Editing a minibinder against a Pseudomonas histidine phosphatase family protein

Target sequence: MQATRLTLMCHARTAAQKQARFGLDEPLDVAWLEKRAEIGREYRNVRGLLCGPELRTRQTAALLDNEPRLVQALADCDFGRWRGLSVDELLQTEPQQLQAWRDDPDAAPHGGESVSHLCRRVGDWLASLENTPGHWLAVTHPFVIRAALINVLGCPAAMVNRIDIEPLSVIDLRFNHVWRLRAQGPAREVLE

Starting minibinder: MKLSKKQEKLLKKVRKEYKKAFKKLFKENSEENGGDDYVSMSEAIDLALFFKKIEKYIKRKDKK

Co-folded model of the target and the binder:
């Protein structure tokens, strides 16, 4: 019996992602979502469904058959005064702060949460699940998933900049003594 | 420090090229062009900071 299996799912697309904006509490892009096949069919039998507190994660979780529980540790990185601003706007008004944030995972020029603090918060949450048996599905944000991978792989926090997480993608993590990233095998139907 | 007319012209051109590249990044990844309608914030930030580095290079007073 496996102690804990955790699947992290990125929320579905929002308009902010298409505009390269730091997120606001906005709804999912319904037109984008309507072009997608039904999601989450393989997760109907999970022990529990968790999601971040934001509208985009709540709406994504609502597409699944389970009642979601809100988890504050799954909240997006706190971008402070940068919420709603685009990269282009920041390049014009705060270029040095944008560079500093990119280069230094301890920097929080926006007044919110540094990348290092995010990695610590997510690492603490992963540790809290080590004795929580069963398969859990957590709907969250690209930065939270990136921070989870940093923790699982023991990477320097700056390596978040090398990880891209697409809408509705999933990452499979397992705890048996240590957290491990499990690469997905071929699609089930291929085996037949 | 004052910029030369040559430096000002180059900066204007670089800024124009940045705007084009930024728009192209999102257009090429649109579903209409065979993409997944996804461009990460990291890709957008890398592009922006790359062009900022070019601007800093042009602004160096003994470059030109």
């Amino acid at each position: 019996m496996q102690a804990t299996r955790l699947t992290l799912m990125c929320h579905a697309r929002t308009a902010a992602q298409k505009q390269a904006r730091f997120g606001l509490d906005e709804p999912l892009d319904v037109a984008w979502l309507e072009k997608r096949a039904e999601i989450g069919r393989e997760y109907r039998n999970v022990r529990g469904l968790l999601c971040g507190p934001e509208l985009r994660t709540r709406q994504t979780a609502a597409l699944l058959d389970n009642e979601p529980r809100l988890v504050q540790a799954l909240a997006d990185c706190d971008f402070g005064r940068w919420r709603g601003l685009s990269v282009d706007e920041l390049l014009q008004t705060e270029p040095q702060q944008l560079q500093a944030w990119r280069d230094d995972p301890d920097a929080a020029p926006h007044g919110g949460e540094s990348v290092s603090h995010l990695c610590r918060r997510v690492g603490d949450w992963l540790a809290s699940l080590e004795n929580t048996p069963g398969h859990w599905l957590a709907v969250t944000h690209p930065f939270v998933i990136r921070a989870a991978l940093i923790n699982v792989l023991g990477c320097p926090a700056a390596m978040v900049n090398r990880i891209d997480i697409e809408p509705l993608s999933v990452i499979d993590l397992r705890f048996n003594h240590v957290w491990r990233l499990r690469a997905q095998g071929p699609a089930r139907e291929v085996l037949e | 420090m004052k910029l030369s007319k040559k430096q000002e012209k180059l900066l204007k051109k670089v800024r124009k090229e940045y705007k084009k590249a930024f728009k192209k990044l999102f257009k090429e990844n649109s579903e209409e062009n065979g993409g997944d309608d996804y461009v990460s914030m990291s890709e957008a930030i890398d592009l922006a900071l790359f062009f900022k580095k070019i601007e800093k290079y042009i602004k160096r007073k003994d470059k030109k």

Every structure and effect on binding described here is computed, so each is a plausible guess that no experiment has tested.

Round 1. The starting design is the reference, and the edit is I45V. In the binder's second helix, I45 rests against the target's V87, L98, W101 and R102. Trimming it is predicted to be harmless. Valine loses W101 but keeps the others, and binder Y18 slips off target L91. A smaller branched side chain seems sufficient here, but with no gain the reference stays.

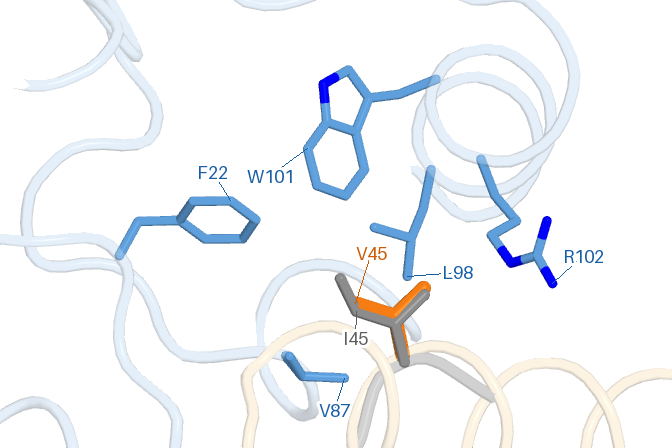
I45V beside target V87, L98, W101 and R102, with the old side chain gray, the new one orange and target residues blue. These views use one predicted model apiece and draw its polar contacts as dashes; a bond that most other predictions lack is treated as absent in the text.

Round 2. In F26K+Y38D+S42D, the first-helix F26 starts out against target K18 and A20. The loop residue Y38 lies along target I165, E166 and P167, hydrogen bonding to the I165 backbone, while S42 hydrogen bonds to target R102. The combination is predicted to be harmful, and the binder has no reliable placement. Losing the aromatic rings could be responsible, as could putting lysine near target K18 or aspartate near E166.

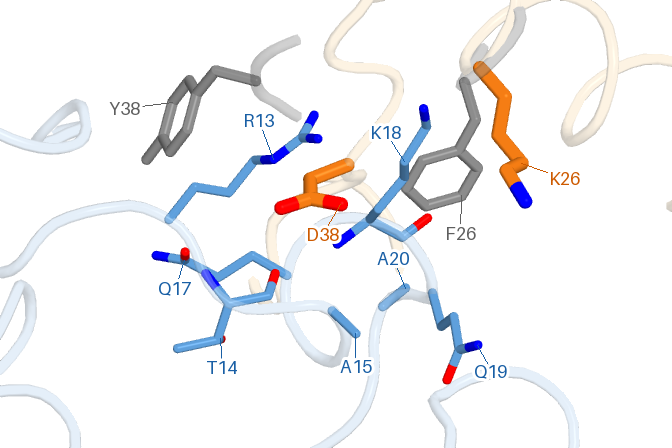
Y38D and F26K laid onto the earlier design's pose, near target R13, Q17, K18, Q19 and A20.

Round 3. F26L+N33H+I45V changes the ring beside target K18 and A20, a loop asparagine with no lasting contact, and the isoleucine at the target's V87 patch. Together they are predicted to be harmless, and the reference stands. H33 hydrogen bonds to target E166, but L26 only grazes K18, V45 again misses W101, and the binder's loop loses some packing against R13 and I165. Gains and losses may cancel.

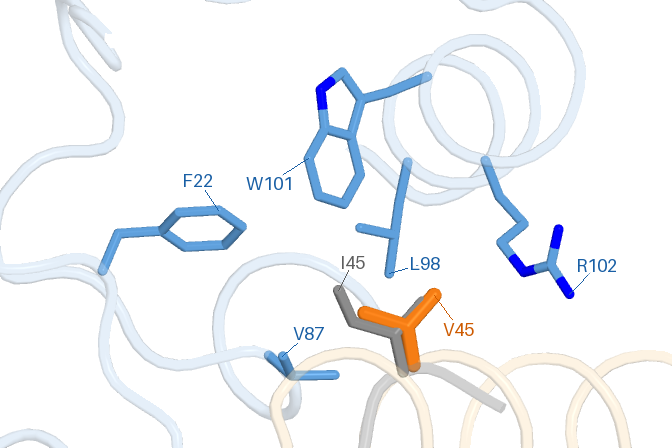
I45V with target F22, V87, L98, W101 and R102.

Round 4. K19L+F26V+Y38M replaces a first-helix lysine that forms a salt bridge to target D88, along with the rings against target K18 and I165 to P167. This set is predicted to be very harmful, leaving the binder's position uncertain. Leucine cannot pair with an acid, and neither valine nor methionine offers a broad, flat face, though the blame cannot be divided among them.

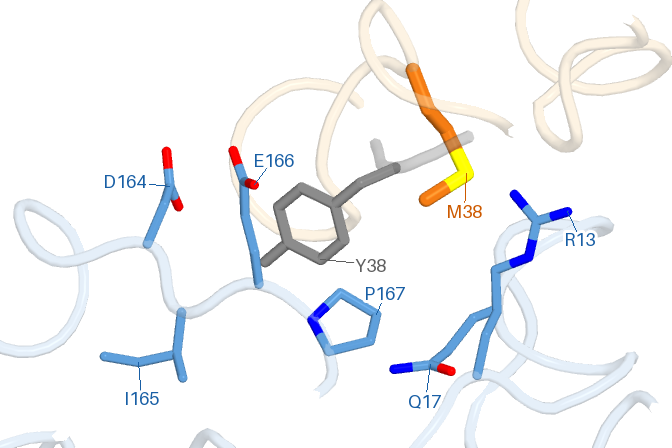
Y38M among target R13, Q17 and D164 to P167.

Round 5. I45F returns to the isoleucine nestled among target V87, L98, W101 and R102. On its own, the edit is predicted to be harmful, and no dependable binding arrangement emerges. Since isoleucine and valine both fit, the likely problem is a rigid ring too bulky for the space.

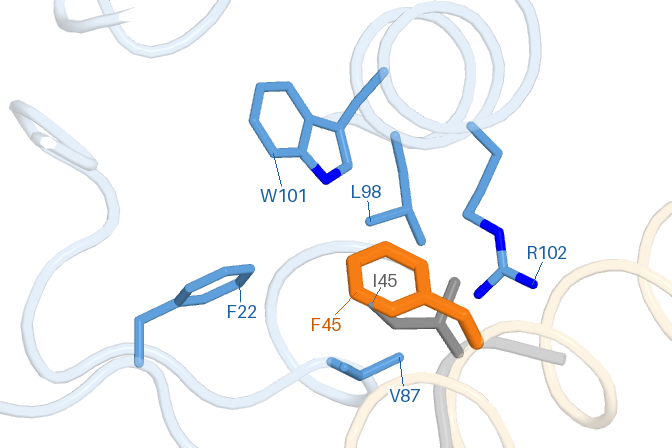
I45F with target F22, V87, L98, W101 and R102.

Round 6. Next comes Y18W+E31L+L49M. In the first helix, Y18 hydrogen bonds to target D88 and leans on L91, and E31 forms salt bridges with target K35 and R36. In the second, L49 meets target L98, Q99 and R102. The trio is predicted to be harmful, with the docking left unresolved. Giving up the tyrosine hydroxyl or the glutamate charge might matter, as might the more flexible methionine.

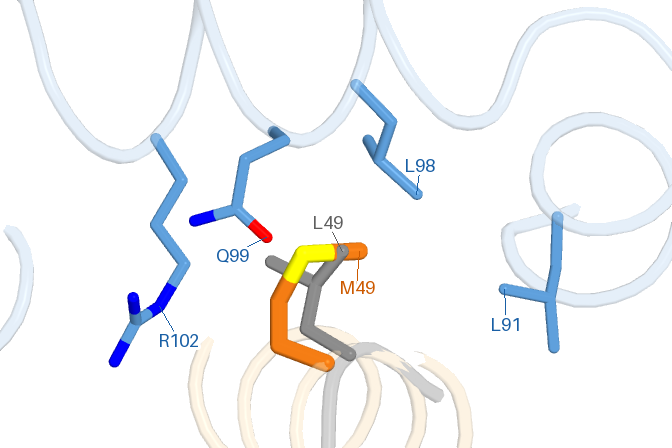
L49M facing target L91, L98, Q99 and R102.

Round 7. Y18W+K19R+M41F alters both binder partners of target D88, plus the second-helix methionine tucked against target A20, R21, F22 and V87. Although each edit keeps its broad chemical character, the result is predicted to be harmful. The variant has no trustworthy pose to inspect. All the new side chains are larger, so crowding is one possibility.

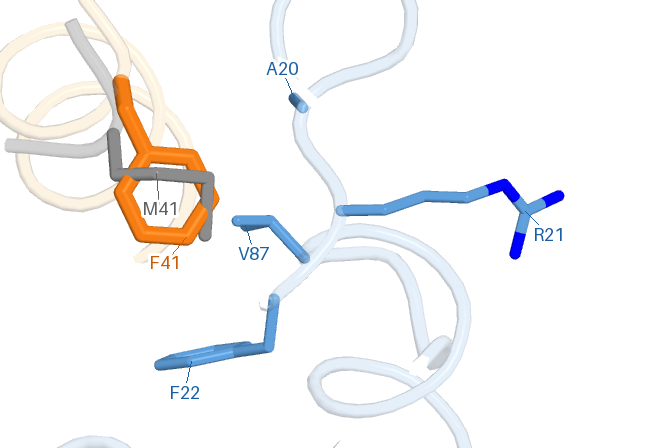
M41F next to target A20, R21, F22 and V87.

Round 8. Y38H+E43M+A48F changes the tyrosine along target I165 to P167, a glutamate close to the like charge of target D164, and an alanine against target L91. The change is predicted to be harmful, and where the binder sits becomes unclear. Any relief of repulsion at 43 may be outweighed by a smaller ring at 38 or extra bulk at 48.

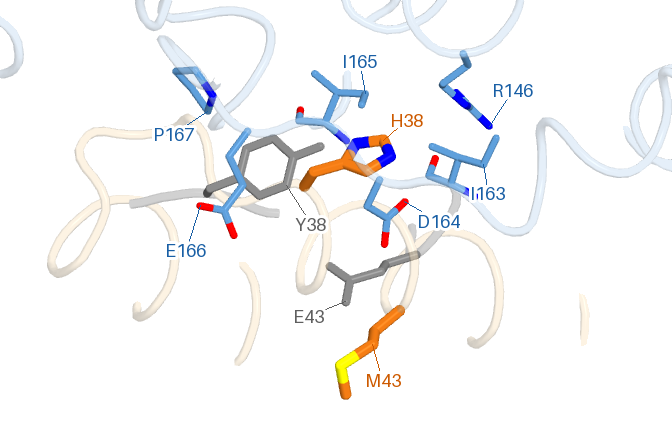
Y38H and E43M laid onto the earlier design's pose, near target R146 and I163 to P167.

Round 9. F26T+S42N+I45V edits the ring against target K18 and A20, the serine bonded to target R102, and the isoleucine beside target V87. This combination is predicted to be helpful and becomes the reference. N42 keeps R102 and adds hydrogen bonds to target D164 and the backbone of N161 and I163. T26 touches target Q19, V45 holds V87 and R102, and binder F22 gains V87 and D88. Asparagine's amide can both donate and accept hydrogen bonds, making it a plausible contributor, although it is not tested alone.

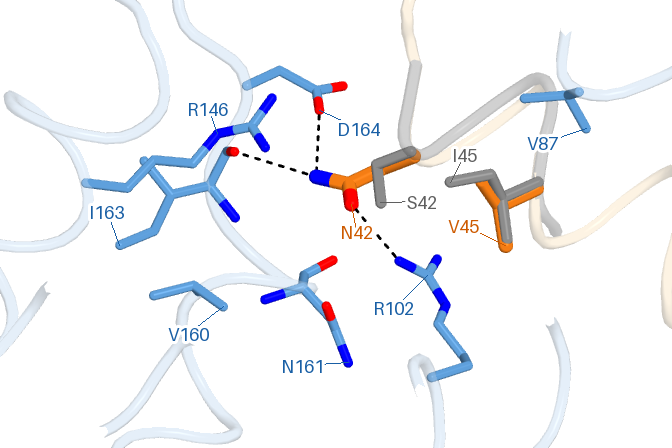
S42N and I45V amid target V87, R102, R146, N161, I163 and D164.

Round 10. The edit is Y38W, at a loop tyrosine that now lies against target D164, I165 and E166. The swap is predicted to be helpful and is carried forward. Tryptophan spans target R13, I165, E166 and P167 and hydrogen bonds to E166, while neighboring binder V39 gains a backbone-to-backbone hydrogen bond with target Q17. The wider ring probably covers this surface better and steadies the loop. As the only edit, it earns the credit.

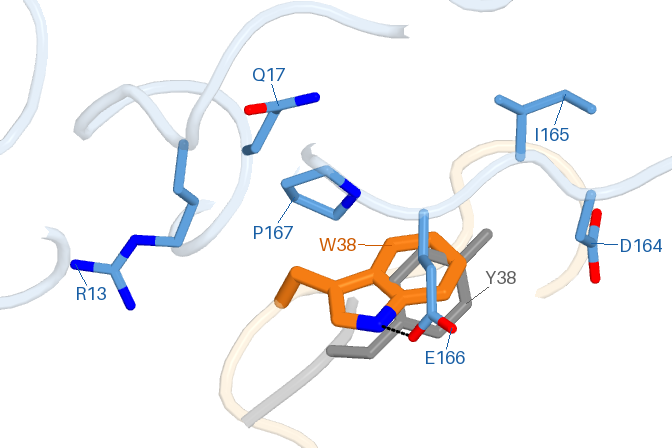
Y38W among target R13, Q17 and D164 to P167.

Round 11. In K19L+N33H+D37E, neither K19 nor N33 has a persistent target contact in the current reference. The loop residue D37 hydrogen bonds to target R13 through its backbone, bonds to W32 and forms a salt bridge with R36. The edits are predicted to be harmful, so they are dropped. L19 merely brushes target D88, H33 finds no partner, and E37 keeps only R13. Binder V45 loses target L98, while binder R15 gains D88 and Q92. These mixed shifts do not single out a cause.

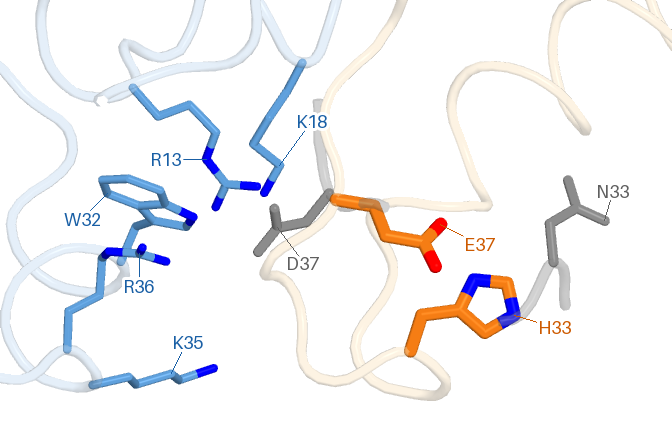
D37E and N33H near target R13, K18, W32, K35 and R36.

Round 12. T26L+D37E+E55R changes the threonine touching target Q19, the aspartate linked to target R13, W32 and R36, and a second-helix glutamate with no stable contact. The set is predicted to be helpful and gives a new reference. L26 and E37 both lie against target K18, E37 retains its backbone bond to R13, and R55 reaches target L91, hydrogen bonding to its backbone. Binder D36 settles against target W32 and leaves the like-charged E166, though binder Y18 loses its hydrogen bond to D88. Added packing may explain the gain. D37E and the R15 contacts with target D88 and Q92, seen again here, also appear in round 11, so they do not ensure improvement.

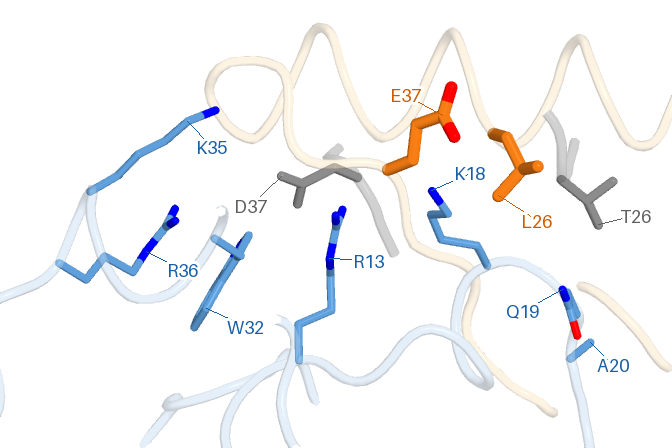
D37E and T26L near target R13, K18, Q19, A20, W32 and R36.

Round 13. N33H+K52E+K64Q involves an asparagine just skimming target R36 and E166, a second-helix lysine lying along target P95, Q96 and Q99 with a hydrogen bond to Q96, and a terminal lysine without contacts. The package is predicted to be harmless, leaving the reference unchanged. H33 bonds to target E166, E52 shifts to L91 and P95, and binder R55 loses L91. Either these changes offset each other or the lost contacts contribute little.

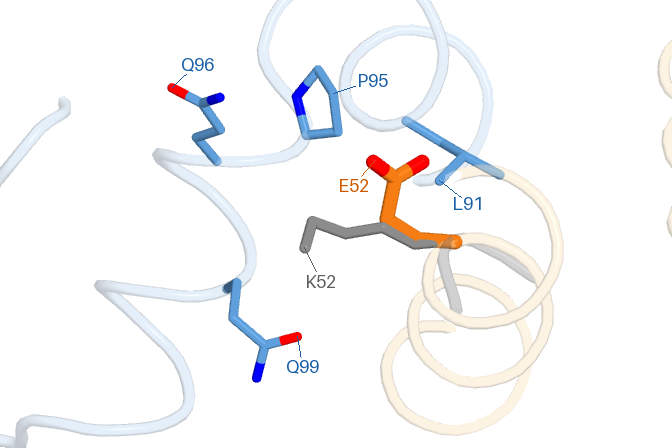
K52E beside target L91, P95, Q96 and Q99.

Round 14. N33H+K63N+K64Q combines the same lightly engaged loop position with edits to tail lysines that have no regular target partner. These too are predicted to be harmless and are not kept. The tail remains unengaged, and H33 again hydrogen bonds to target E166. That bond comes without an overall gain in rounds 3 and 13 as well, perhaps because it competes with water.

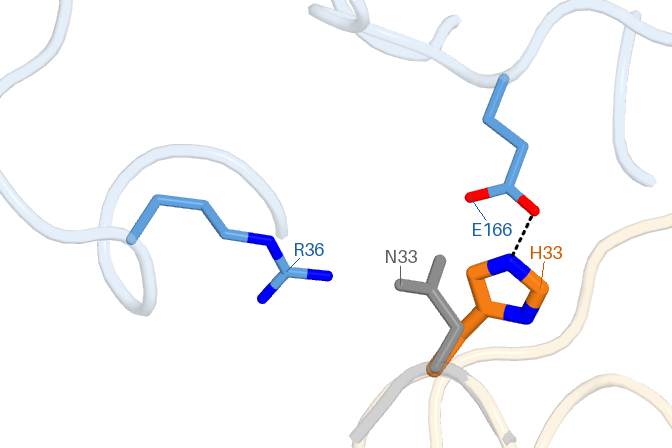
N33H with target R36 and E166.

Round 15. In R15E+E37L+E43M, the first-helix R15 pairs with target D88 and touches Q92, E37 contacts target R13 and K18, and E43 sits near target D164. The outcome is predicted to be very harmful, with no convincing placement for the binder. Turning arginine into an acid beside D88 is a natural suspect, as is removing an acid near the target's basic residues, but neither is isolated.

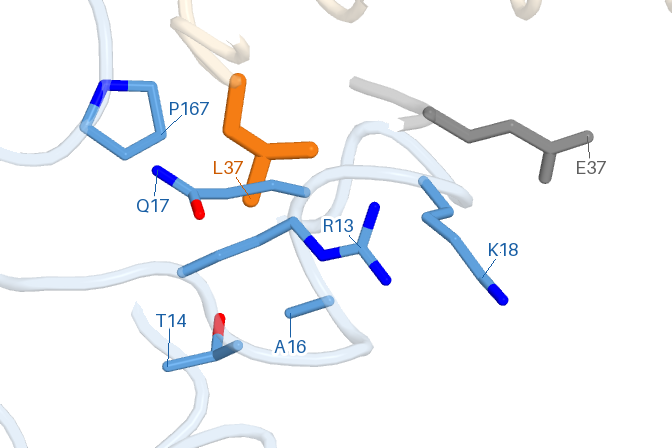
E37L laid onto the earlier design's pose, near target R13, Q17, K18 and P167.

Round 16. R15L+M41E+L49Q replaces the arginine paired with target D88, the methionine against target F22, and the leucine against target L98, Q99 and R102. This combination is also predicted to be very harmful, and the complex is poorly defined. Removing a salt bridge while making greasy contact residues polar probably undermines the interface in several places.

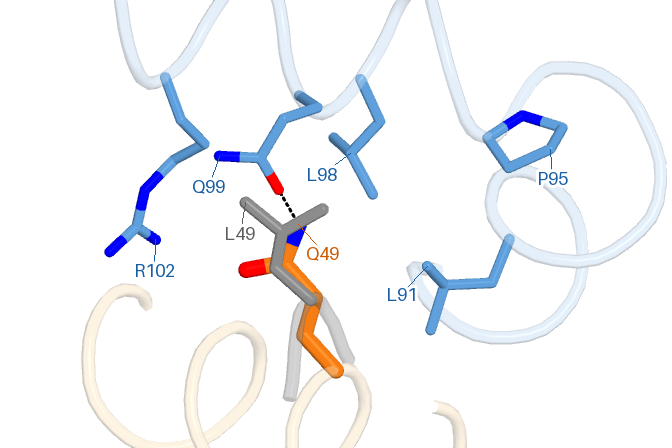
L49Q facing target L91, P95, L98, Q99 and R102.

The best design is the reference from round 12, which carries F26L+D37E+W38 in place of the original F26, D37 and Y38, together with S42N+I45V+E55R. It is predicted to bind far better than the start, with a confidently modelled interface.

Final minibinder: MKLSKKQEKLLKKVRKEYKKAFKKLLKENSEENGGDEWVSMNEAVDLALFFKKIRKYIKRKDKK

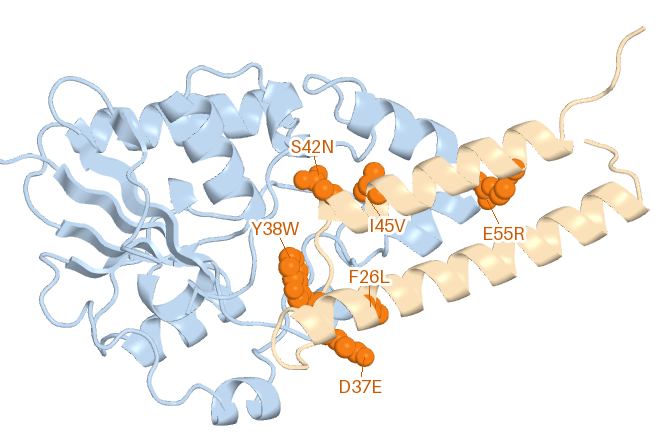
The whole final complex, with the target pale blue, the binder pale orange and side chains that differ from the start as orange spheres.

For this target, the predictions favor a large aromatic at binder position 38, with tryptophan the best tried against target I165 to P167. The second helix wants hydrophobic side chains at 41, 45, 48 and 49, facing target F22, V87, L91 and L98, with valine or isoleucine at 45. The clearest thing to avoid is phenylalanine there.

Around that packing, the favored designs have asparagine at 42 to reach target D164 and the nearby backbone, and aspartate at 46 for target R102. Positive residues at 15 and 19 face target D88, acidic loop residues at 36 and 37 sit near target K18, K35 and R36, and leucine at 26 rests on K18. These preferences are less certain, because none is tested alone. With the same caution, avoid smaller side chains at 38, an acid at 15 and polar replacements at 41 and 49. Histidine at 33 and the tail edits offer no predicted benefit.